The target, a LytTR family transcriptional regulator from Syntrophales, possibly a single domain of it: MPKKSIKELSQELEPNQFWQIHRSTIVNVSKIENVSRSLTGRGILKLKNRPDSLTVSRQYLYLFKQM

The starting design, a 94-residue minibinder: PPSFEISSPNYRERISVDEENARLEIELEDLDGEPIAIKGFPFRREDGRKRFVDEDSERAPSREAARALLRRYAPVLARFGFDVADLERRYRRQ

Computed backbone of the complex, before any changes:
């Protein structure tokens, strides 16, 4: 079976629950602790209950305007 | 598609290769099976080996992400046919 790109996969998941935040990354919004901005303008996304962070590319930061 | 799962007390990680789309995939789940995140890292084949695509500075794998891949998955990446020596040369801390 043909496989899907990350973008295509994000559209098949529940789009109000799963957001693409980087060309390589889809995140479950309910698992987000917070999103902050670095001095270079990229986003730093912290996950609940984990020390890891994810990068939010500048083109996807609009998703987090009110955060 | 071949896959490998790593379990920990707080989450599960599944790493696999999508050969058709030329992408390494990592799926993170919590212990209740609810997905946390999905990451995809494109690669290309060179001389029978897989190497990650490094397109531009904003979208290239960060040094932190590359070191995490090496730390957690080096033997698995080797089994999938990745050029781990090349990855170590590019992203070694020293």
């Amino acid at each position: 079976m043909p496989k899907k790109s990350i973008k295509e996969l994000s559209q098949e998941l529940e789009p109000n629950q799963f957001w693409q935040i980087h060309r390589s990354t889809i995140v479950n919004v309910s698992k987000i602790e917070n999103v902050s901005r670095s001095l270079t303008g990229r986003g730093i996304l912290k996950l609940k209950n984990r020390p890891d962070s994810l990068t939010v590319s500048r083109q996807y930061l609009y998703l987090f305007k009110q955060m | 598609p071949p896959s490998f799962e790593i379990s920990s007390p707080n989450y599960r990680e599944r790493i696999s290769v999508d050969e058709e789309n030329a992408r390494l995939e990592i799926e993170l789940e919590d212990l209740d099976g609810e997905p946390i995140a999905i990451k995809g890292f494109p690669f290309r084949r060179e001389d029978g080996r897989k190497r990650f695509v490094d397109e531009d500075s904003e979208r290239a794998p960060s040094r932190e992400a590359a070191r995490a891949l090496l730390r957690r998955y080096a033997p698995v990446l080797a089994r999938f046919g990745f050029d781990v020596a090349d990855l170590e040369r590019r992203y070694r801390r020293q």

The site centers on the target's stretch from Ser24 to Asn28, with hydrophobic Leu9, Phe18 and Leu47 and basic Arg23, Lys31 and Arg50 around it. The binder's fourth strand runs alongside, its Ile36, Ile38 and Gly40 forming backbone hydrogen bonds with the target's Asn28, Ile26 and Ser24.

Nothing here was tested at the bench: all structures and effects on binding are a model's predictions. Each step makes substitutions in the binder and is compared with the baseline, the best design so far.

What happens when Glu13 and Phe41, strand residues with no steady target contact, both become Asp? The variant scores below the baseline, and the model cannot place it reliably. Asp suits strands poorly and the binder loses an aromatic side chain, so its sheet may be weakened, though either substitution could be responsible.

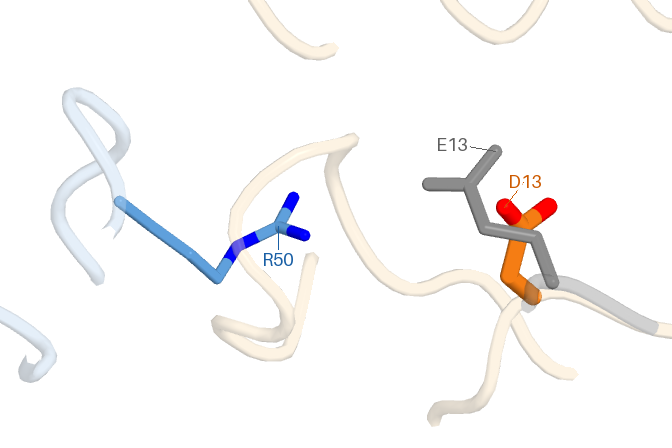
Glu13 to Asp near the target's Arg50, overlaid on the baseline pose, with the old side chain gray, the new one orange and target residues blue. The close-ups each come from a single predicted structure, whose polar contacts are dashed; the discussion ignores those that don't recur across predictions.

Gly40 meets the target's Ser24 through its backbone, while helical Ala74 has no steady contact. What follows from Gly40 to Glu with Ala74 to Gly? The pair scores about level with the baseline. Glu40 keeps the backbone bond, rests against the target's Ser5 and Ile6, and hydrogen-bonds to the Ile6 backbone. The pose shifts and the binder's Glu25 pairs with the target's Lys3, all without net benefit.

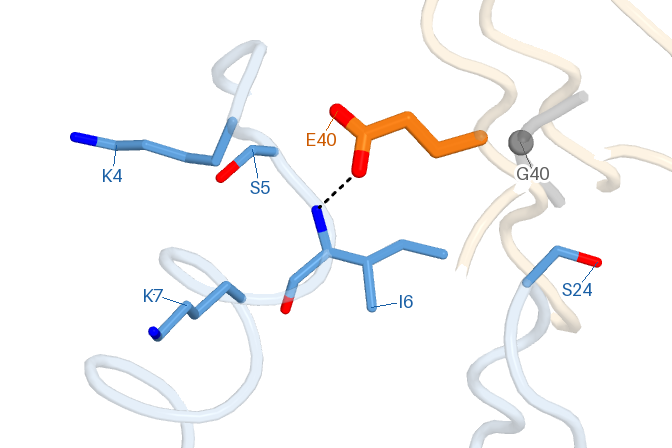
Gly40 to Glu, with the target's Ser5, Ile6 and Ser24.

Glu34, in a loop, lies against the target's Lys31 and forms a salt bridge with it. How does the design fare with Glu34 to Ala, plus Pro42 to Ala at a strand position without steady contact? Predicted binding is essentially unchanged. Ala34 only grazes Lys31, so the bridge seems dispensable, perhaps because the binder's Asp30 pairs with the same lysine.

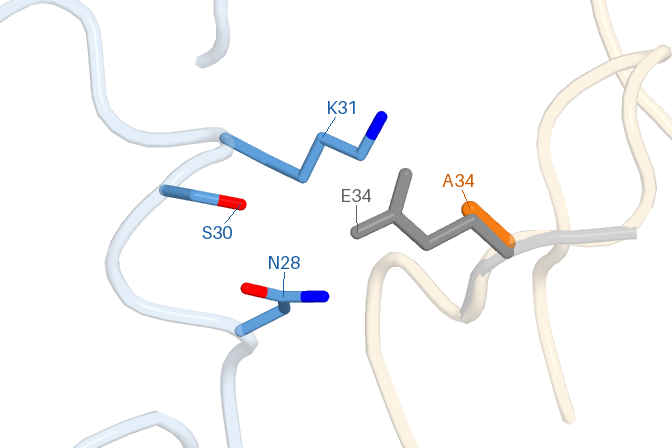
Glu34 to Ala, with the target's Asn28, Ser30 and Lys31.

What does Pro35 to Tyr do, given that this loop proline touches the target's Phe18 and bonds to Asn28 through its backbone? It makes no clear difference in silico. Tyr35 keeps both interactions, and new contacts elsewhere with the target's Ser24, Thr25 and Arg50 bring no advantage. A larger ring apparently adds little here.

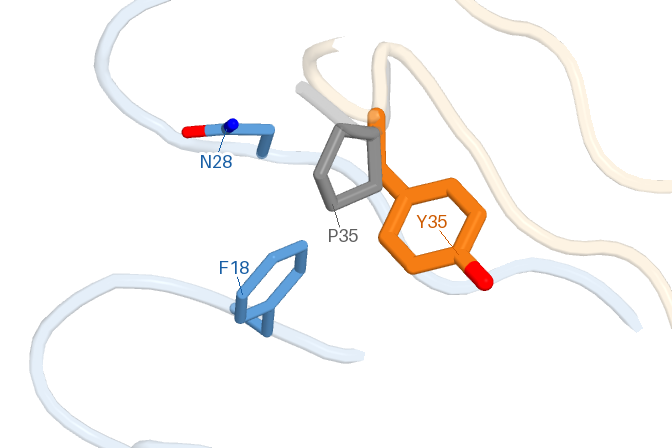
Pro35 to Tyr, with the target's Phe18 and Asn28.

Ile38 sits against the target's Leu9 and pairs backbones with Ile26. What comes of Ile38 to Asn, together with Glu20 to Leu in a loop with no steady contact? The variant scores far below the baseline and has no dependable pose. A polar amide facing a hydrophobic patch is the likely cause, although Leu20 may contribute.

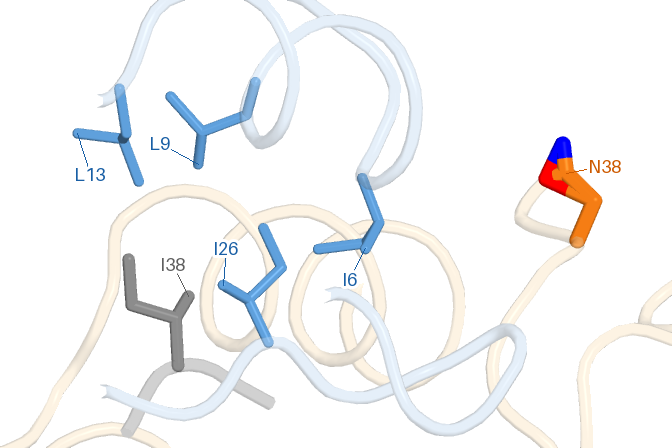
Ile38 to Asn, overlaid on the baseline pose, with the target's Ile6, Leu9, Leu13 and Ile26.

In the second strand, Tyr11 leans on the target's Arg50. How does Tyr11 to Phe, which removes the hydroxyl, compare? The two score much the same. Phe11 keeps the contact, suggesting that the ring is enough for it.

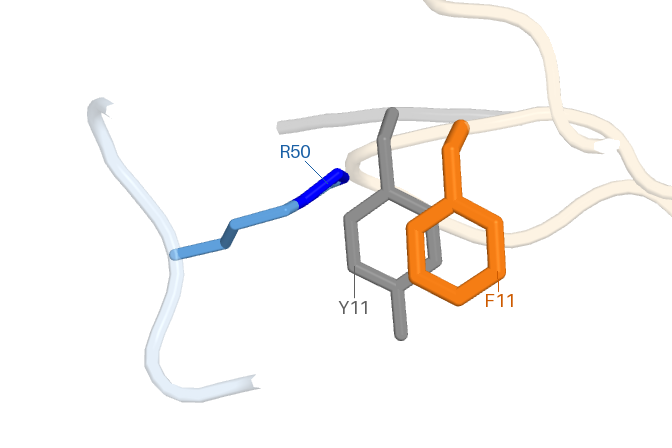
Tyr11 to Phe, with the target's Arg50.

Pro35 contacts the target's Phe18 and Asn28, and Gly40 its Ser24. What if Pro35 goes to Val and Gly40 to Asp? The result is again about even with the baseline. The pose shifts, but those contacts survive and Asp40 reaches the target's Ile6. Backbone bonds do not require a particular side chain, which may explain the tolerance.

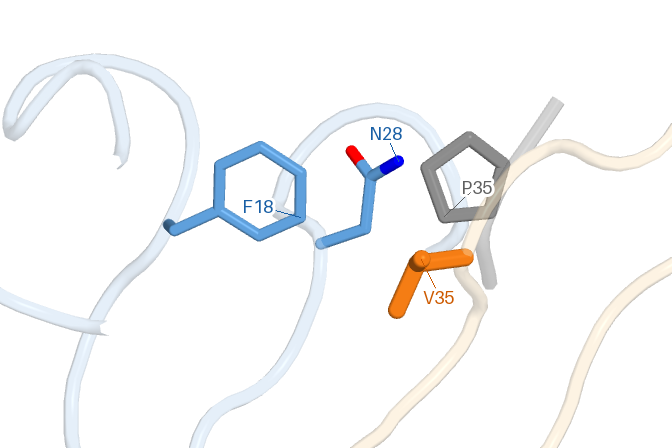
Pro35 to Val, with the target's Phe18 and Asn28.

Ile36 pairs with the target's Asn28 and nestles against Lys31 and Leu47, while Lys39 brushes Ser24, Thr25 and Leu54. What is the effect of Ile36 to His with Lys39 to Ser? Neither design outperforms the other in silico. His36 keeps the old contacts and adds the target's Arg50, and Ser39 hydrogen-bonds to Thr25. The binder's Glu13 also nears the target's like-charged Asp52, so gains and costs may cancel.

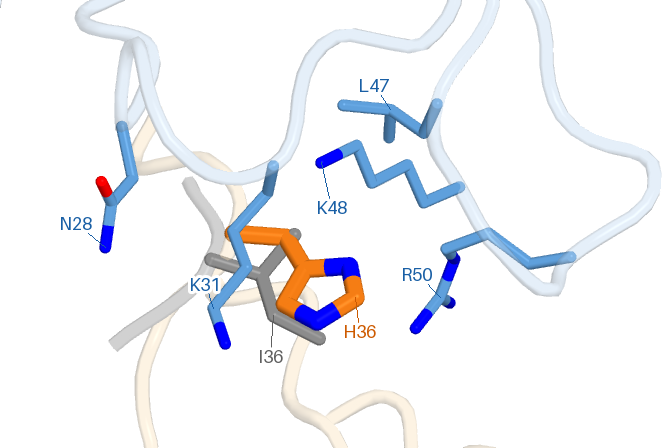
Ile36 to His, with the target's Asn28, Lys31, Leu47 and Arg50.

Asp30 forms a salt bridge from its loop to the target's Lys31. What does Asp30 to Trp bring? It is predicted to impair binding, and the pose becomes uncertain. Since the bridge from Glu34 could be spared, either this one matters more or the bulky indole fits the loop badly.

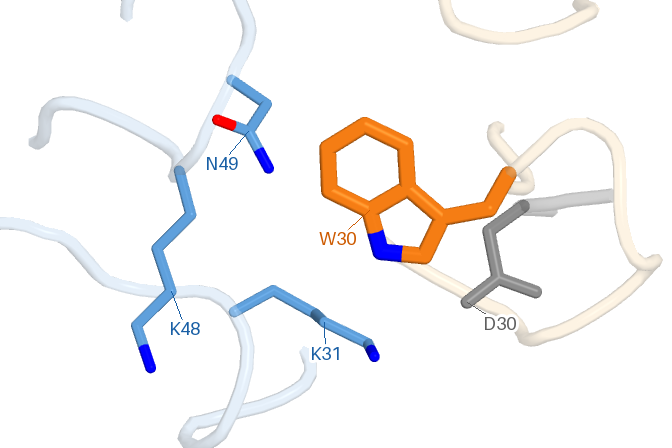
Asp30 to Trp, with the target's Lys31, Lys48 and Asn49.

Neither Pro1 at the binder's tip nor Glu25 in its third strand has a steady target contact. What happens with Pro1 to Gln and Glu25 to Phe? The variant scores far above the baseline and replaces it, carrying both substitutions forward. Gln1 stays out of contact, Phe25 lightly touches the target's Lys4 and Leu9, and in a shifted pose the binder's Phe41 meets the target's Ser24. A ring may suit the surface near Leu9 better than a carboxylate, but such light contacts hardly explain so large a gain, and neither substitution is tested alone.

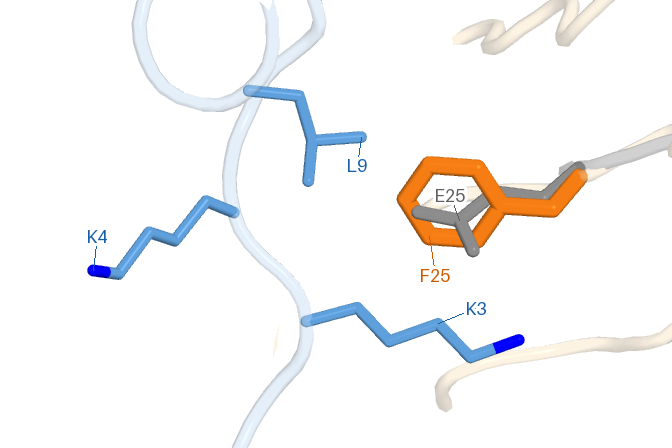
Glu25 to Phe, with the target's Lys3, Lys4 and Leu9.

Further along that strand, Glu27 also lacks a steady contact. Where does Glu27 to Ala leave the design? It underperforms the baseline in silico. Ala27 makes no contact either, and the binder's Arg23 leaves the target's Ser5. The contacts give no direct explanation, though attraction to the target's lysine-rich N-terminus could be involved.

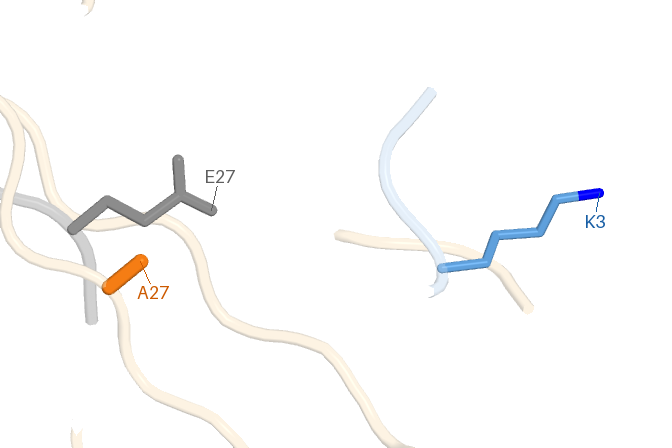
Glu27 to Ala, with the target's Lys3.

In the current pose, Ile38 keeps only its backbone bond to the target's Ile26. What does Ile38 to Tyr do? It is predicted to improve binding and joins the baseline. Tyr38 retains the bond and settles against the target's Leu9, Leu13, Phe18 and Ile26, while the binder's Phe25 gains the target's Pro2. The ring probably fills a hydrophobic hollow that Ile underfills and Asn suits poorly.

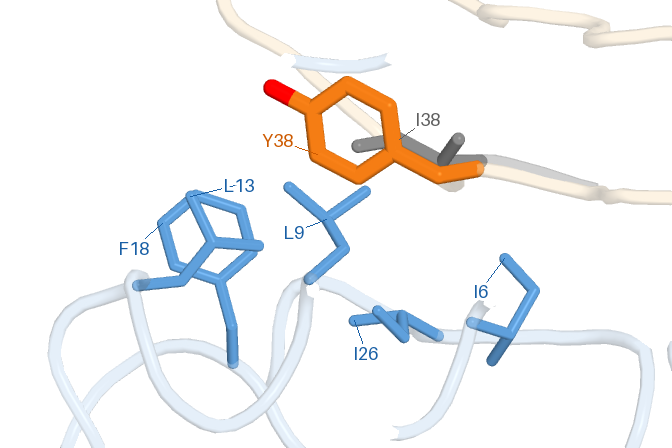
Ile38 to Tyr, with the target's Leu9, Leu13, Phe18 and Ile26.

Next to Tyr38 and its hydrophobic contacts, Ala37 skims the target's Ile26, Val27 and Leu54. What results from Ala37 to Gly with Tyr38 to Ile? The design scores far below the baseline. Ile38 keeps just the backbone bond, Gly37 no longer reaches Leu54, and the binder's Phe25 loses the target's Pro2 and Leu9. The fall exceeds the earlier gain from Tyr, hinting that a flexible glycine within the strand adds its own cost.

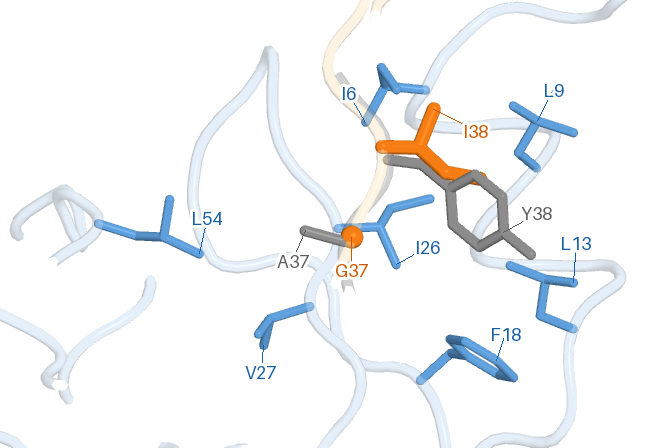
Tyr38 to Ile and Ala37 to Gly, with the target's Leu9, Leu13, Phe18, Ile26, Val27 and Leu54.

Lys39 makes glancing contact with the target's Ile6, Ser24, Thr25 and Leu54, and loop residue Glu58 now has no steady partner. How do Lys39 to Gln and Glu58 to Asp fare? Together they outperform the baseline in silico, and both are kept. Gln39 lies against Thr25 and hydrogen-bonds to it, while Asp58 has no steady contact. The binder's Glu13 also gains a salt bridge to the target's Arg50, and its Ile36 reaches Asn49. Gln39 is a plausible contributor but is not isolated, and Ser39 made a similar bond without a net gain.

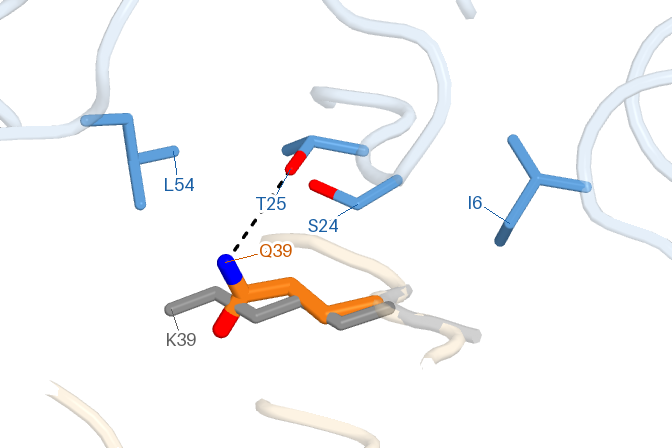
Lys39 to Gln, with the target's Ile6, Ser24, Thr25 and Leu54.

Gly40 still pairs with the target's Ser24, and Ser57 sits in a loop without steady contact. What about Gly40 to Leu with Ser57 to Thr? This combination scores below the baseline. Leu40 keeps the backbone bond and Thr57 grazes the target's Arg23. The binder's own Arg23 trades the target's Ser5 for backbone bonds to Lys3 and Lys4, and Tyr38 loses side-chain contact with Ile26, suggesting a disturbed fit.

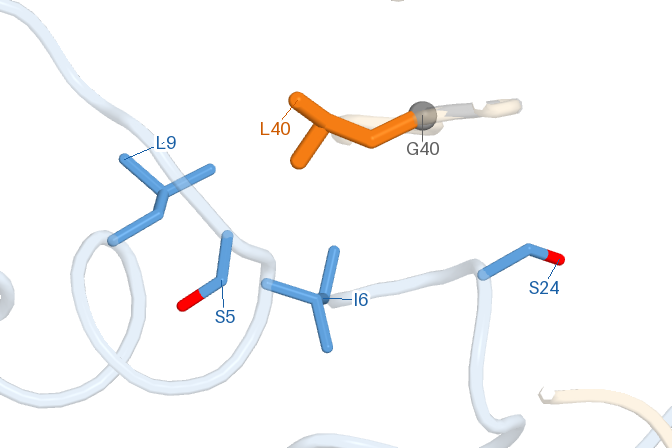
Gly40 to Leu, with the target's Ser5, Ile6, Leu9 and Ser24.

Gln39 both touches and hydrogen-bonds to the target's Thr25. What does Gln39 to Tyr change? The model predicts impaired binding. Tyr39 rests on Thr25 and Leu54 without the hydrogen bond, and salt bridges from the binder's Asp54 and Glu64 to the target's Arg23 and Arg42 disappear. Added bulk seems a poor exchange for those polar contacts.

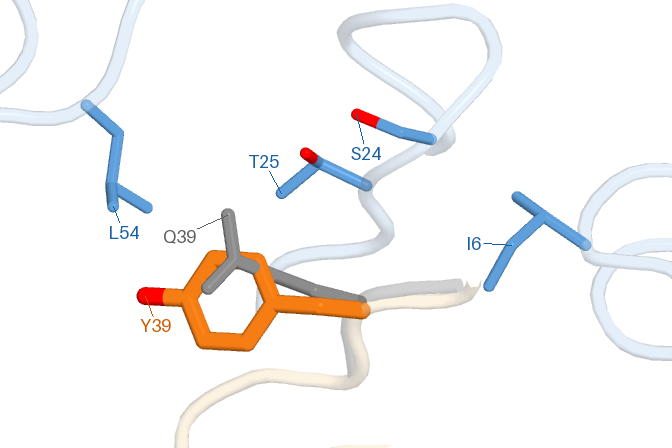
Gln39 to Tyr, with the target's Ser24, Thr25 and Leu54.

With Glu13 bridging to the target's Arg50 and Gly40 bonded to its Ser24, what follows from Glu13 to Asp with Gly40 to Leu? The pair underperforms in silico. Asp13 preserves the bridge, and Leu40 keeps its bond while touching the target's Ser5 and Ile6. However, the binder's Arg23, Ile36 and Tyr38 lose side-chain contact with the target's Ser5, Asn49 and Ile26, respectively. Suspicion falls on the leucine.

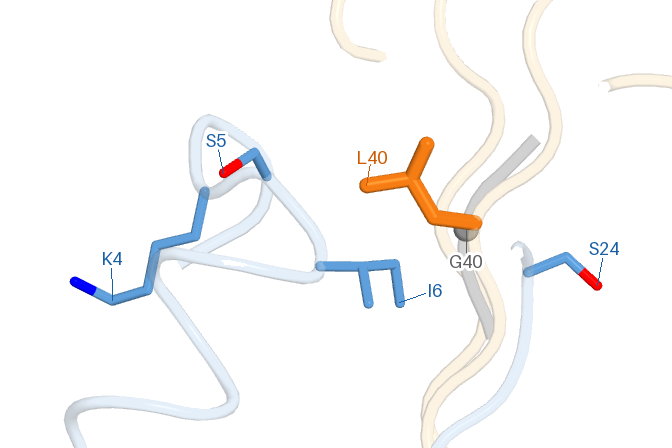
Gly40 to Leu, with the target's Lys4, Ser5, Ile6 and Ser24.

What does Gly40 to Leu do alone, at that backbone link to the target's Ser24? It too scores below the baseline, so the leucine suffices for a loss. Leu40 keeps the link and touches the target's Ser5, which the binder's Arg23 loses, as in every Leu40 variant. The binder's Asp54 also loses its bridge to the target's Arg23. Because Glu and Asp were tolerated here in an earlier baseline, the trouble may be leucine's particular shape and chemistry, or the changed pose, more than size alone.

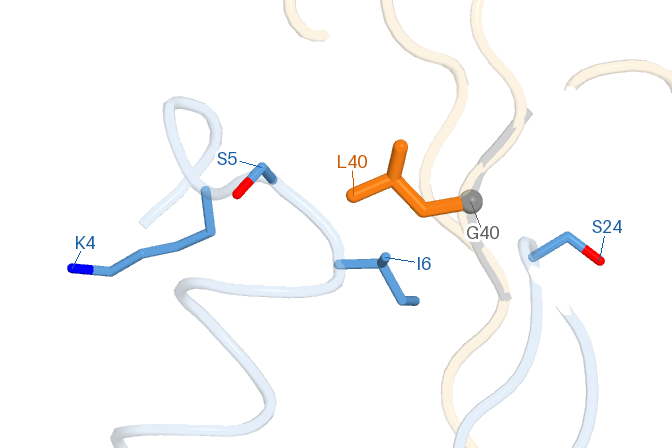
Gly40 to Leu as a single substitution, with the target's Lys4, Ser5, Ile6 and Ser24.

The best design overall carries Pro1 to Gln, Glu25 to Phe, Ile38 to Tyr, Lys39 to Gln and Glu58 to Asp. It scores far above the start, and its interface is predicted with confidence.

Its sequence: QPSFEISSPNYRERISVDEENARLFIELEDLDGEPIAYQGFPFRREDGRKRFVDEDSDRAPSREAARALLRRYAPVLARFGFDVADLERRYRRQ

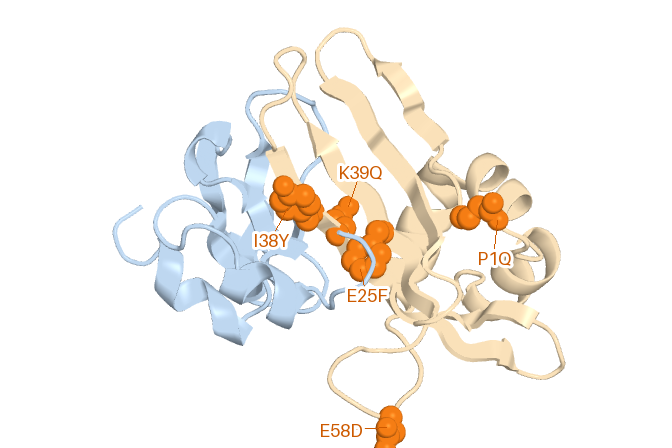
The final complex, with the target pale blue, the binder pale orange and the side chains that differ from the start as orange spheres.

The predictions favor a binder whose positions 36, 38 and 40 pair backbones with the target's Asn28, Ile26 and Ser24. The clearest side-chain preference is at 38, where a large aromatic covers the target's Leu9, Leu13, Phe18 and Ile26. They also favor Phe25 beside the target's Pro2 and Lys4 and polar Gln39 against Thr25, although each arrived with a second substitution. Around this core, the binder's acidic Glu13, Asp30, Asp54, Asp56 and Glu64 meet the target's basic Arg50, Lys31, Arg23 and Arg42. Positions 11, 34, 35 and 36 accepted the alternatives tried.

The predictions argue against Ala at 27, Trp at 30, Tyr at 39 and Leu at 40, where glycine remains a safe choice. With less certainty, since they came in pairs, they also disfavor Gly at 37, Asn at 38 and Asp at 41, all in the strand that pairs with the target.